The target was maltose phosphorylase from Bacteroides sp. CAG:189.

Target sequence: MLGLYLYYTNFDKEFIRRNFDFYEPRTVHESSLSPYLHSILASRVGYVDKAYNLFLHATRLDLDDYNNELEQGLHITSMAGGWLAIVRGFAGMQVLEGLMSFSPTIPQKWNSYIFKINFRGRTLQLCINKRNIEVKLIKGQSLKIKVYEKEYILEENNPAIISTIIKNQ

Starting minibinder sequence: NELEDEISEEVEDGVVVVFYLGEKESPEEIEEKVKAYIEENDLDEKKVAGYDFAQVEFLDGTTFTAFLIYLKN

Here is the predicted structure of the unmutated complex.
């Protein structure tokens, strides 16, 4: 599964799905990093409920460590995985041929999520709930992005607002 | 992969990761916590290259928040 995560942009979704279906049930998750990585792959292949359960598992591992003073940075790699699972997993962020794209999903048990990213001198902020995706250009030159395979030009003070696609989960 | 190369460059300079549970916060409130963390932990402001964050709000109104502080070499 790690090798599949590192190179998932080089494989079609059906190949990823077959490997995920074989390896995920056979994986022992002893740290939060592994379930975060599997959550990203599950999101990629449209398994939103599975992605959520893997994310929840990983966050519970991190929360248990938090009660044991995790603020000392002992789990840096695992905690970075949580941010990646949100941004690259649930929001579906990719850069293909220099074009940043998103295909946001939202688990049934989330009200919303928000994140900020930096990309080629720009700062973008996304807010996703069950009705809307808002993409703001906070700082930097205007740029073109994709959301659900449609192109939008972002400018300061002119956010893109897109209806959230809710799939059967 | 072009995105992975850009992320790797930021990580090479070091990353501080913090997460917490709480209530829903505005982006500005989250940024205030990032800046407070930088100040409280005596991170050299000249070494801070930037930061990112994410927050998830669950059905019960509680949140999971993570922020990343990128450090220069």
């Amino acid at each position: 599964m790690l090798g599949l995560y590192l190179y998932y942009t080089n494989f079609d979704k059906e190949f990823i799905r077959r490997n995920f279906d074989f390896y995920e049930p056979r994986t022992v998750h002893e740290s939060s990093l592994s379930p975060y990585l599997h959550s990203i792959l599950a999101s990629r292949v449209g398994y939103v409920d599975k992605a959520y359960n893997l994310f929840l598992h990983a966050t519970r591992l991190d929360l248990d460590d938090y009660n044991n003073e995790l603020e000392q940075g002992l789990h840096i790699t695992s905690m970075a995985g949580g941010w990646l699972a949100i941004v690259r997993g649930f929001a579906g962020m990719q850069v293909l041929e220099g074009l940043m794209s998103f295909s946001p999903t939202i688990p049934q048990k989330w009200n919303s999520y928000i994140f900020k990213i930096n990309f080629r001198g720009r700062t973008l902020q996304l807010c996703i709930n069950k009705r809307n995706i808002e993409v703001k250009l906070i700082k930097g030159q205007s740029l073109k992005i994709k959301v659900y395979e449609k192109e939008y030009i972002l400018e300061e003070n002119n956010p893109a607002i897109i209806s959230t696609i809710i799939k059967n989960q | 992969n072009e995105l992975e190369d850009e992320i790797s460059e930021e990580v090479e300079d070091g990353v501080v990761v913090v997460f917490y549970l709480g209530e829903k916060e505005s982006p500005e409130e989250i940024e205030e916590k990032v800046k407070a963390y930088i100040e409280e932990n005596d991170l050299d402001e000249k070494k801070v290259a930037g930061y990112d964050f994410a927050q998830v709000e669950f059905l019960d109104g509680t949140t999971f928040t993570a922020f990343l502080i990128y450090l220069k070499n």

All structures and outcomes here are computed predictions, and none was tested experimentally.

The first candidate made the binder changes Y37L/D52E/A54V/L68K. D52, A54 and L68 had rested against target W83, I86, F115 and K116, with D52 hydrogen-bonding to target N118, while Y37 had no stable contact. The complex was predicted to form far less readily than with the starting design. No reliable pose emerged. Crowding at 54 or a charge beside the tryptophan may have contributed, but the changes could not be separated.

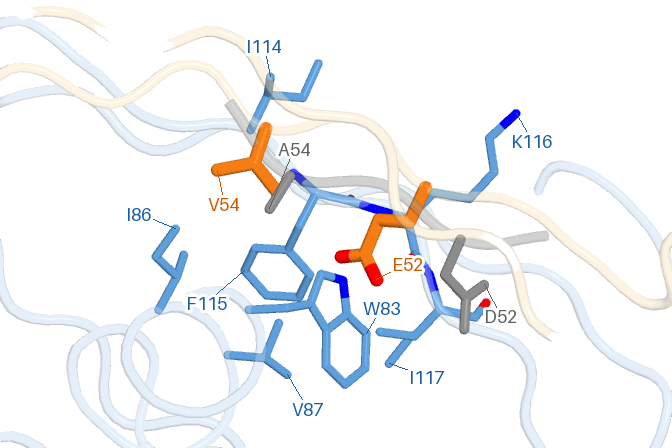
A54V and D52E, overlaid on the earlier pose near target W83, I86, F115 and K116, with old side chains gray, new ones orange and target residues blue. Throughout, dashed lines are the polar contacts of just the one model drawn; some don't hold up in repeat predictions, and the text doesn't count them.

The next candidate, again from the start, was E2Q/E31R/A54L/F58Y. E31 had formed a salt bridge with target K116, A54 had touched target I86 and F115, F58 had engaged target W110 and N111, and E2 had no lasting contact. The target was predicted to be bound worse. L54 additionally reached target W83 and Y58 kept the old contacts, but the binder shifted and V56 left target I86. Reversing the charge at 31 broke its salt bridge, a plausible cost even though D52 now paired with the lysine.

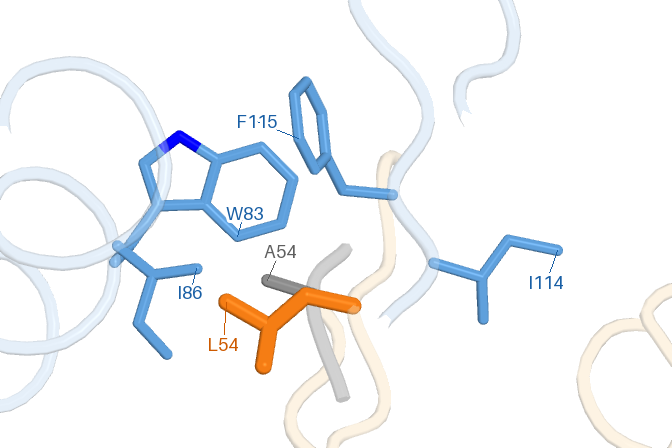
A54L with target W83, I86, I114 and F115.

E2Y changed a first-helix residue that had no steady hold on the target. Predicted binding was roughly flat. The tyrosine found no partner either, which probably explained the indifference, although a shift brought binder F19 against target L63. The starting design remained the best so far.

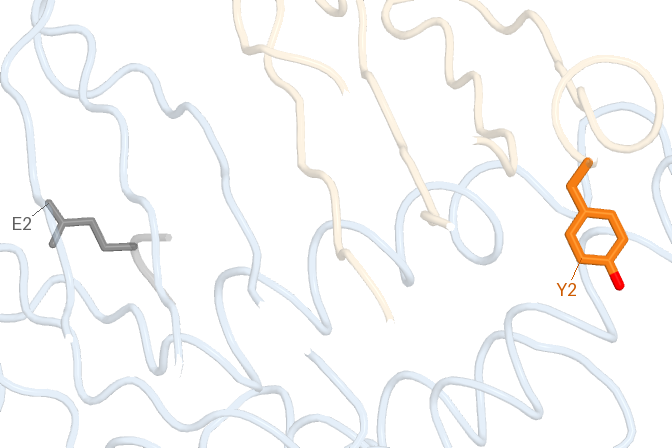
E2Y, with the old binder overlaid on the new pose and no target residue near enough to draw.

E57N changed a second-strand residue whose backbone hydrogen-bonded to target N111 and S112, and whose side chain also touched both. The target was expected to find this an essentially unchanged partner, and it was not kept. N57 lost the side-chain contacts but preserved the backbone bonds, suggesting that strand pairing mattered most here.

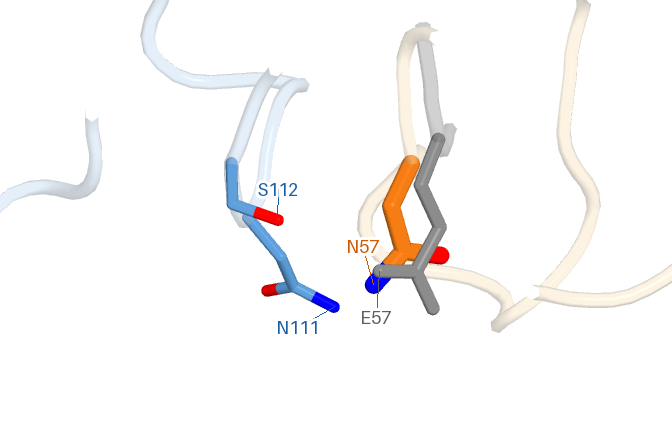
E57N with target N111 and S112.

A54S/V56M/E57Q/L59A altered that strand and the following loop. A54 and V56 had lain against target I86, W110, Y113 and F115, while E57 and L59 had paired with the backbone of target K109, N111 and S112. The modelled complex formed far less readily. It had no dependable pose, perhaps because several closely fitted nonpolar side chains were disturbed together.

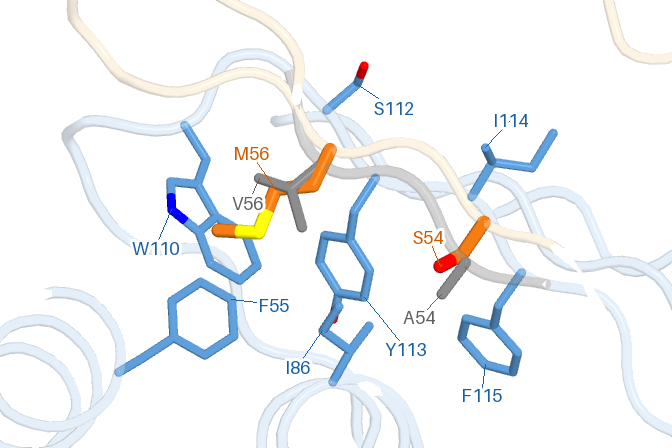
V56M and A54S, overlaid on the earlier pose near target I86, W110, Y113 and F115.

F64N replaced a third-strand ring that had rested on target F55 and T59. The target was predicted to be bound worse than by the best design so far. N64 held no steady contact, and binder F19 and L21 slipped off target D62 and L63, while E10 met target I76. A short polar amide probably could not cover this largely nonpolar patch.

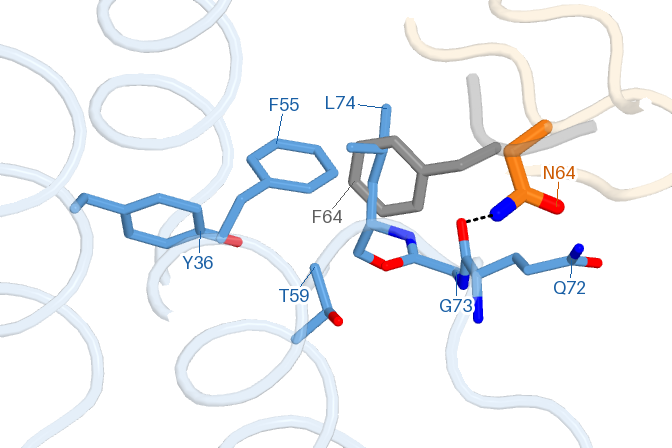
F64N with target Y36, F55 and T59.

In V17K/E31Y/E57K/F64L, the old residues had contacted target M79 and A80 (V17), K116 (E31), N111 and S112 (E57), and F55 and T59 (F64). Predicted binding was down. L64 kept its partners and K57 its backbone bonds, but K17 lost target M79 and Y31 lost the salt bridge. The shifted binder gained some packing elsewhere while P27 left target I114 and Q125. Any of these losses could have contributed.

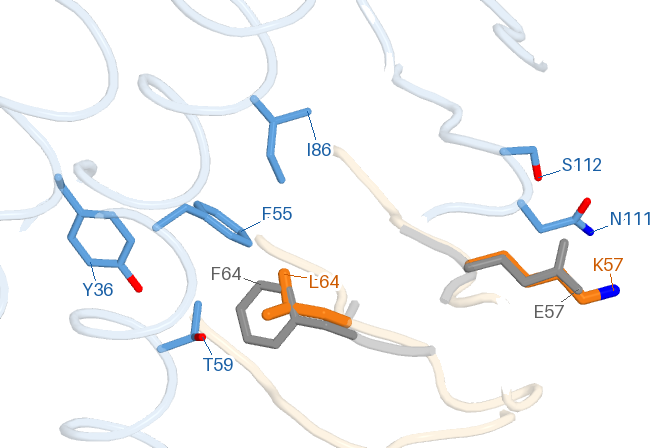
E57K and F64L with target F55, T59, N111 and S112.

E4Y/E6Q/P27Q/Q55W followed. E4 and E6 had no persistent contacts, P27 had sat against target I114 and Q125, and Q55 had paired with the backbone of target I114. The target was expected to find this a much looser partner. No pose could be trusted, so it remained only a guess that losing the proline or adding a bulky indole had upset the fit around target I114.

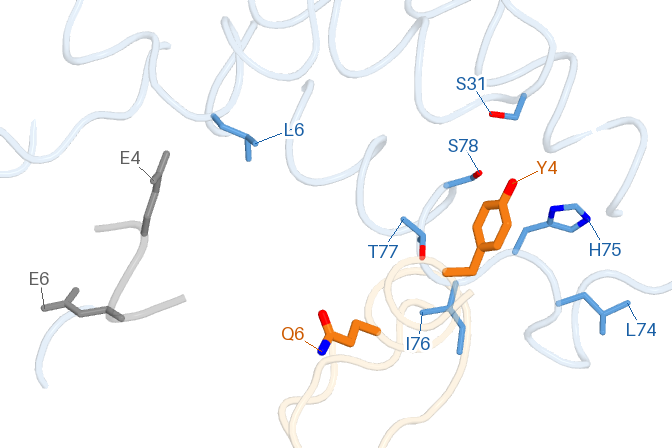
E4Y and E6Q, overlaid on the earlier pose near target L74, H75, I76 and T77.

D52Q/F53Y/Q55F/F64M changed residues that had touched target W83, K116 and N118 (D52), paired with target K116 and I114 (F53 and Q55), and rested on target F55 and T59 (F64). The complex was predicted to form much less readily. Its arrangement was too uncertain for contacts to explain the result.

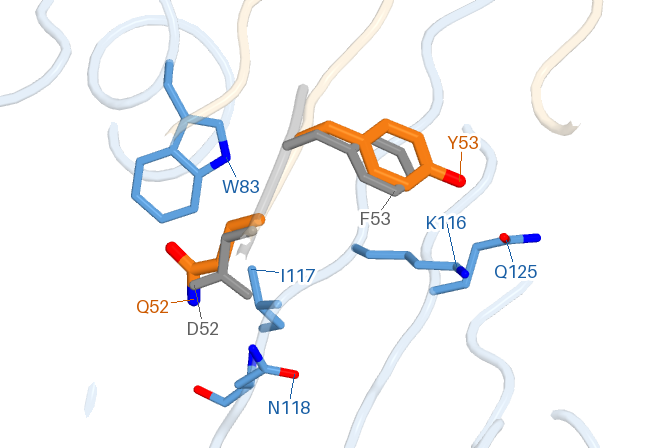
F53Y and D52Q with target W83, K116, I117 and N118.

F53K changed a residue that had both lain against target K116 and hydrogen-bonded to its backbone. The target was predicted to be bound far worse. No convincing pose was found. The change probably removed a surface for the target lysine's aliphatic stem and put like charges side by side.

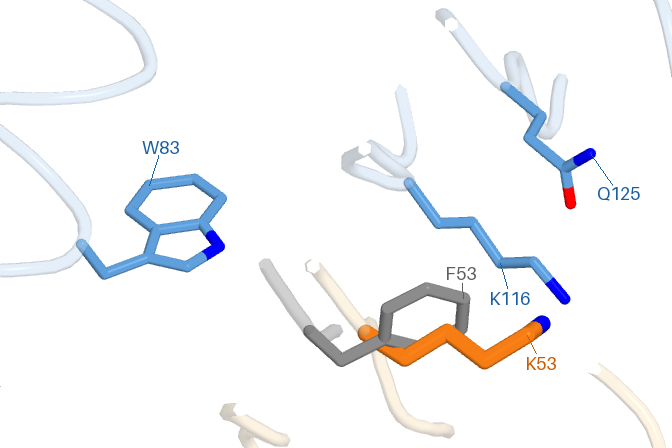
F53K, overlaid on the earlier pose near target W83, K116 and Q125.

F64Y added a hydroxyl to the ring lying on target F55 and T59. Predicted binding was up, and this became the best design so far. Y64 kept both partners and also reached target I86, while binder F19 settled against target L63. Unlike asparagine, tyrosine preserved the aromatic face, and its extra length likely filled the site better.

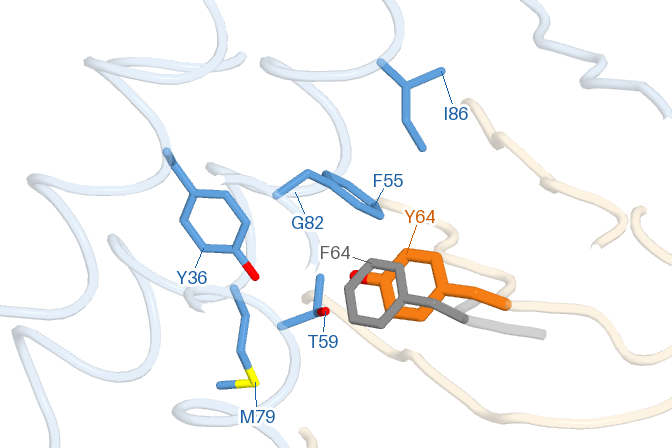
F64Y with target F55, T59, M79 and I86.

Y51W/D52E/A54S/L68I was built on the F64Y design. There, Y51 had touched target K116, D52 had contacted target W83, K116, I117 and N118, A54 had met target I86 and F115, and L68 had leaned on target W83. The target was expected to find it a far looser partner. Most of these contacts survived, but W51 only grazed target N118, and binder Y64 lost target I86. A polar serine among nonpolar neighbours may also have hurt, though the contacts hardly explained so large a drop.

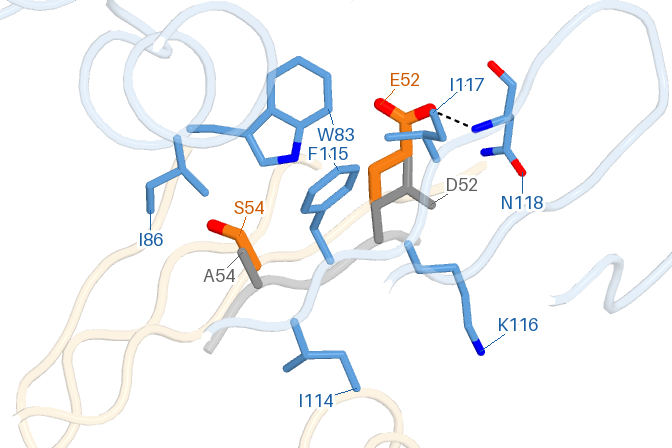
D52E and A54S with target W83, I86, F115, K116 and N118.

E12Y/D52S/Q55E/F58Y also started from the F64Y design. Loop residue E12 had no regular partner, D52 had contacted target W83 and K116 through N118, Q55 had paired with target I114, and F58 had engaged target W110 and N111. The complex was predicted to form more readily, and all four changes were carried forward. S52 touched only target W83, E55 and Y58 kept the old contacts, and Y12 stayed free. Elsewhere, binder I7 reached target M93 and E9 reached target R120. The smaller serine may have let the binder settle closer, but no single change could be credited.

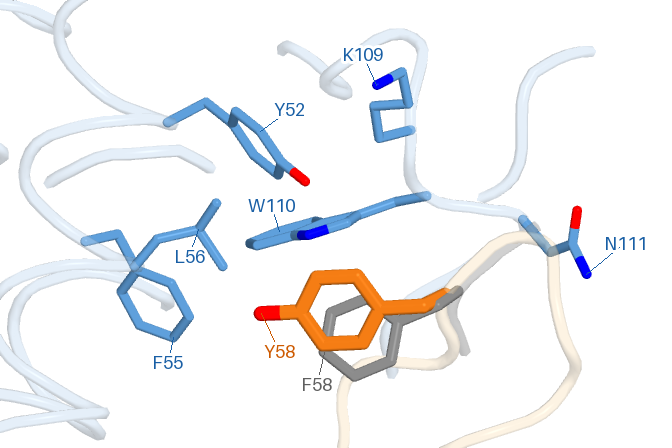
F58Y with target F55, L56, W110 and N111.

A66P changed a third-strand residue that had just brushed target W83. The target was predicted to be bound worse than by the best design so far. This was despite P66 packing against target W83 and I86, and binder L68 gaining target A80. Proline lacks a backbone NH and restricts backbone geometry, so strain in the binder's sheet may have outweighed the added contact.

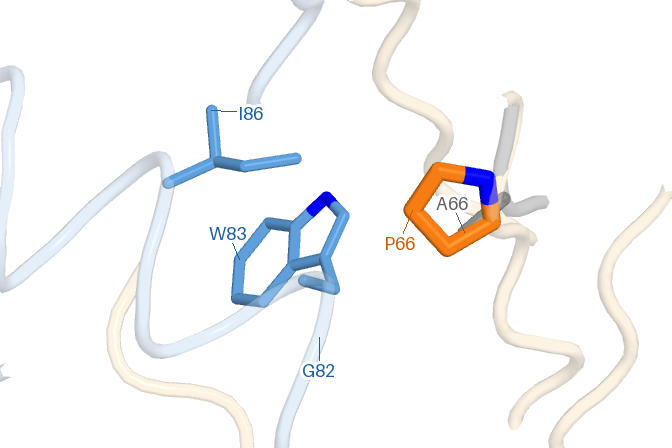
A66P with target G82, W83 and I86.

E31F replaced the second-helix glutamate paired with target K116. Predicted binding was sharply down. F31 found no stable partner, and binder P27 lost target I114 as F53 picked it up. Arginine and tyrosine had also failed to engage the lysine from here, and this isolated change suggested that the negative charge mattered.

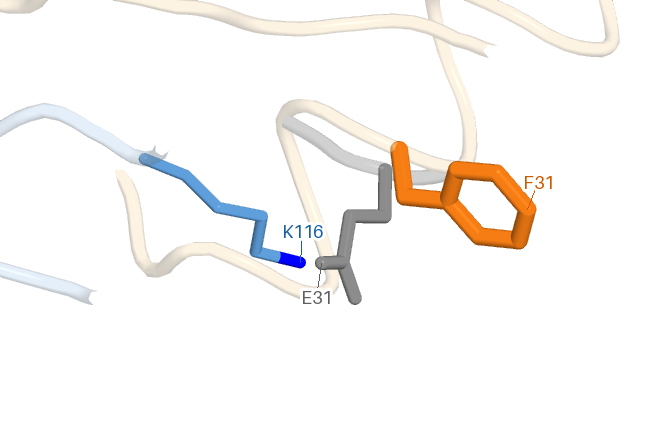
E31F with target K116.

Y70L changed a third-strand residue that had only lightly touched target W83 and N118. The target was expected to find this a much looser partner. L70 made no steady contact, and the binder shifted, separating I7 from target M93 and breaking the salt bridge between E9 and target R120. The tyrosine may have braced that edge of the binder.

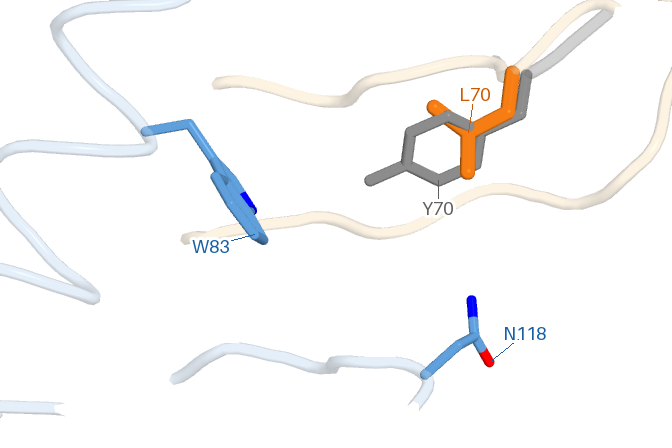
Y70L with target W83 and N118.

A54V added two methyl groups to the alanine facing target I86 and F115. The complex was predicted to form far less readily. As in the earlier candidate containing this change, no reliable pose emerged. Since leucine had still allowed a pose in another combination, the likely problem was branching right beside the paired backbone, rather than volume alone.

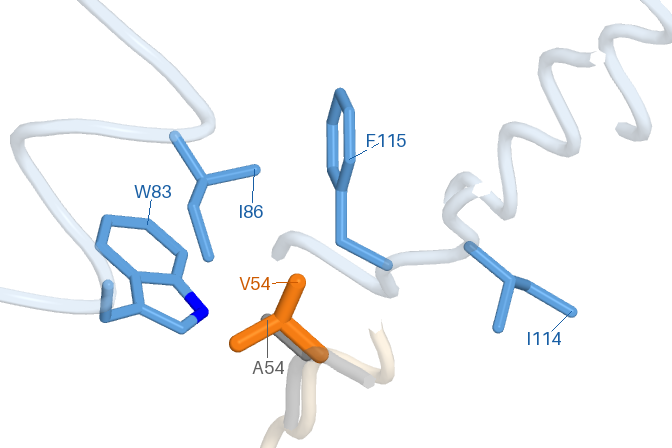
A54V with target W83, I86, I114 and F115.

The best design overall carried E12Y/D52S/Q55E/F58Y/F64Y. It was predicted to bind far better than the start, with a confidently modelled interface.

Final sequence: NELEDEISEEVYDGVVVVFYLGEKESPEEIEEKVKAYIEENDLDEKKVAGYSFAEVEYLDGTTYTAFLIYLKN

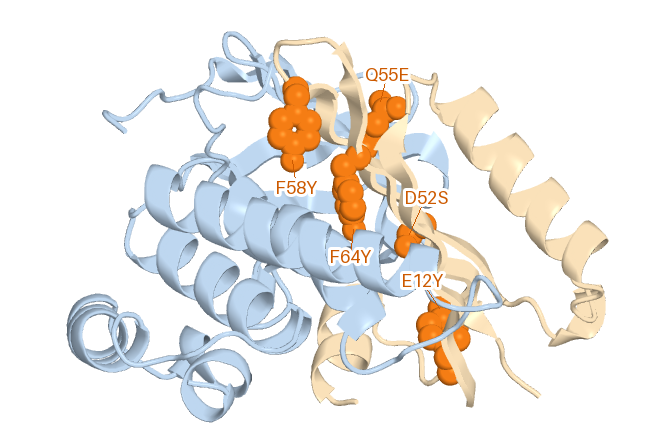
The final complex, with the target pale blue, the binder pale orange and side chains that differ from the start as orange spheres.

The predictions favored a binder whose residues 51 to 59 paired, largely through backbone hydrogen bonds, with target K109 to N118. Along that stretch they favored phenylalanine at 53 against target K116 and a small alanine at 54 against target I86 and F115. The best design also retained V56 and an aromatic 58 by target W110, and carried serine at 52, though these were never tested alone. Position 57 tolerated asparagine.

Beside the strand, the models preferred glutamate at 31 for target K116, tyrosine at 64 across target F55, T59 and I86, and tyrosine at 70 despite its faint contact. Binder V17, F19, L21, P27 and L68 supplied further nonpolar packing, while E6 and E9 formed salt bridges with target R88 and R120. The predictions argued against lysine at 53, valine at 54, a small polar residue at 64, proline at 66, leucine at 70 and loss of the acid at 31.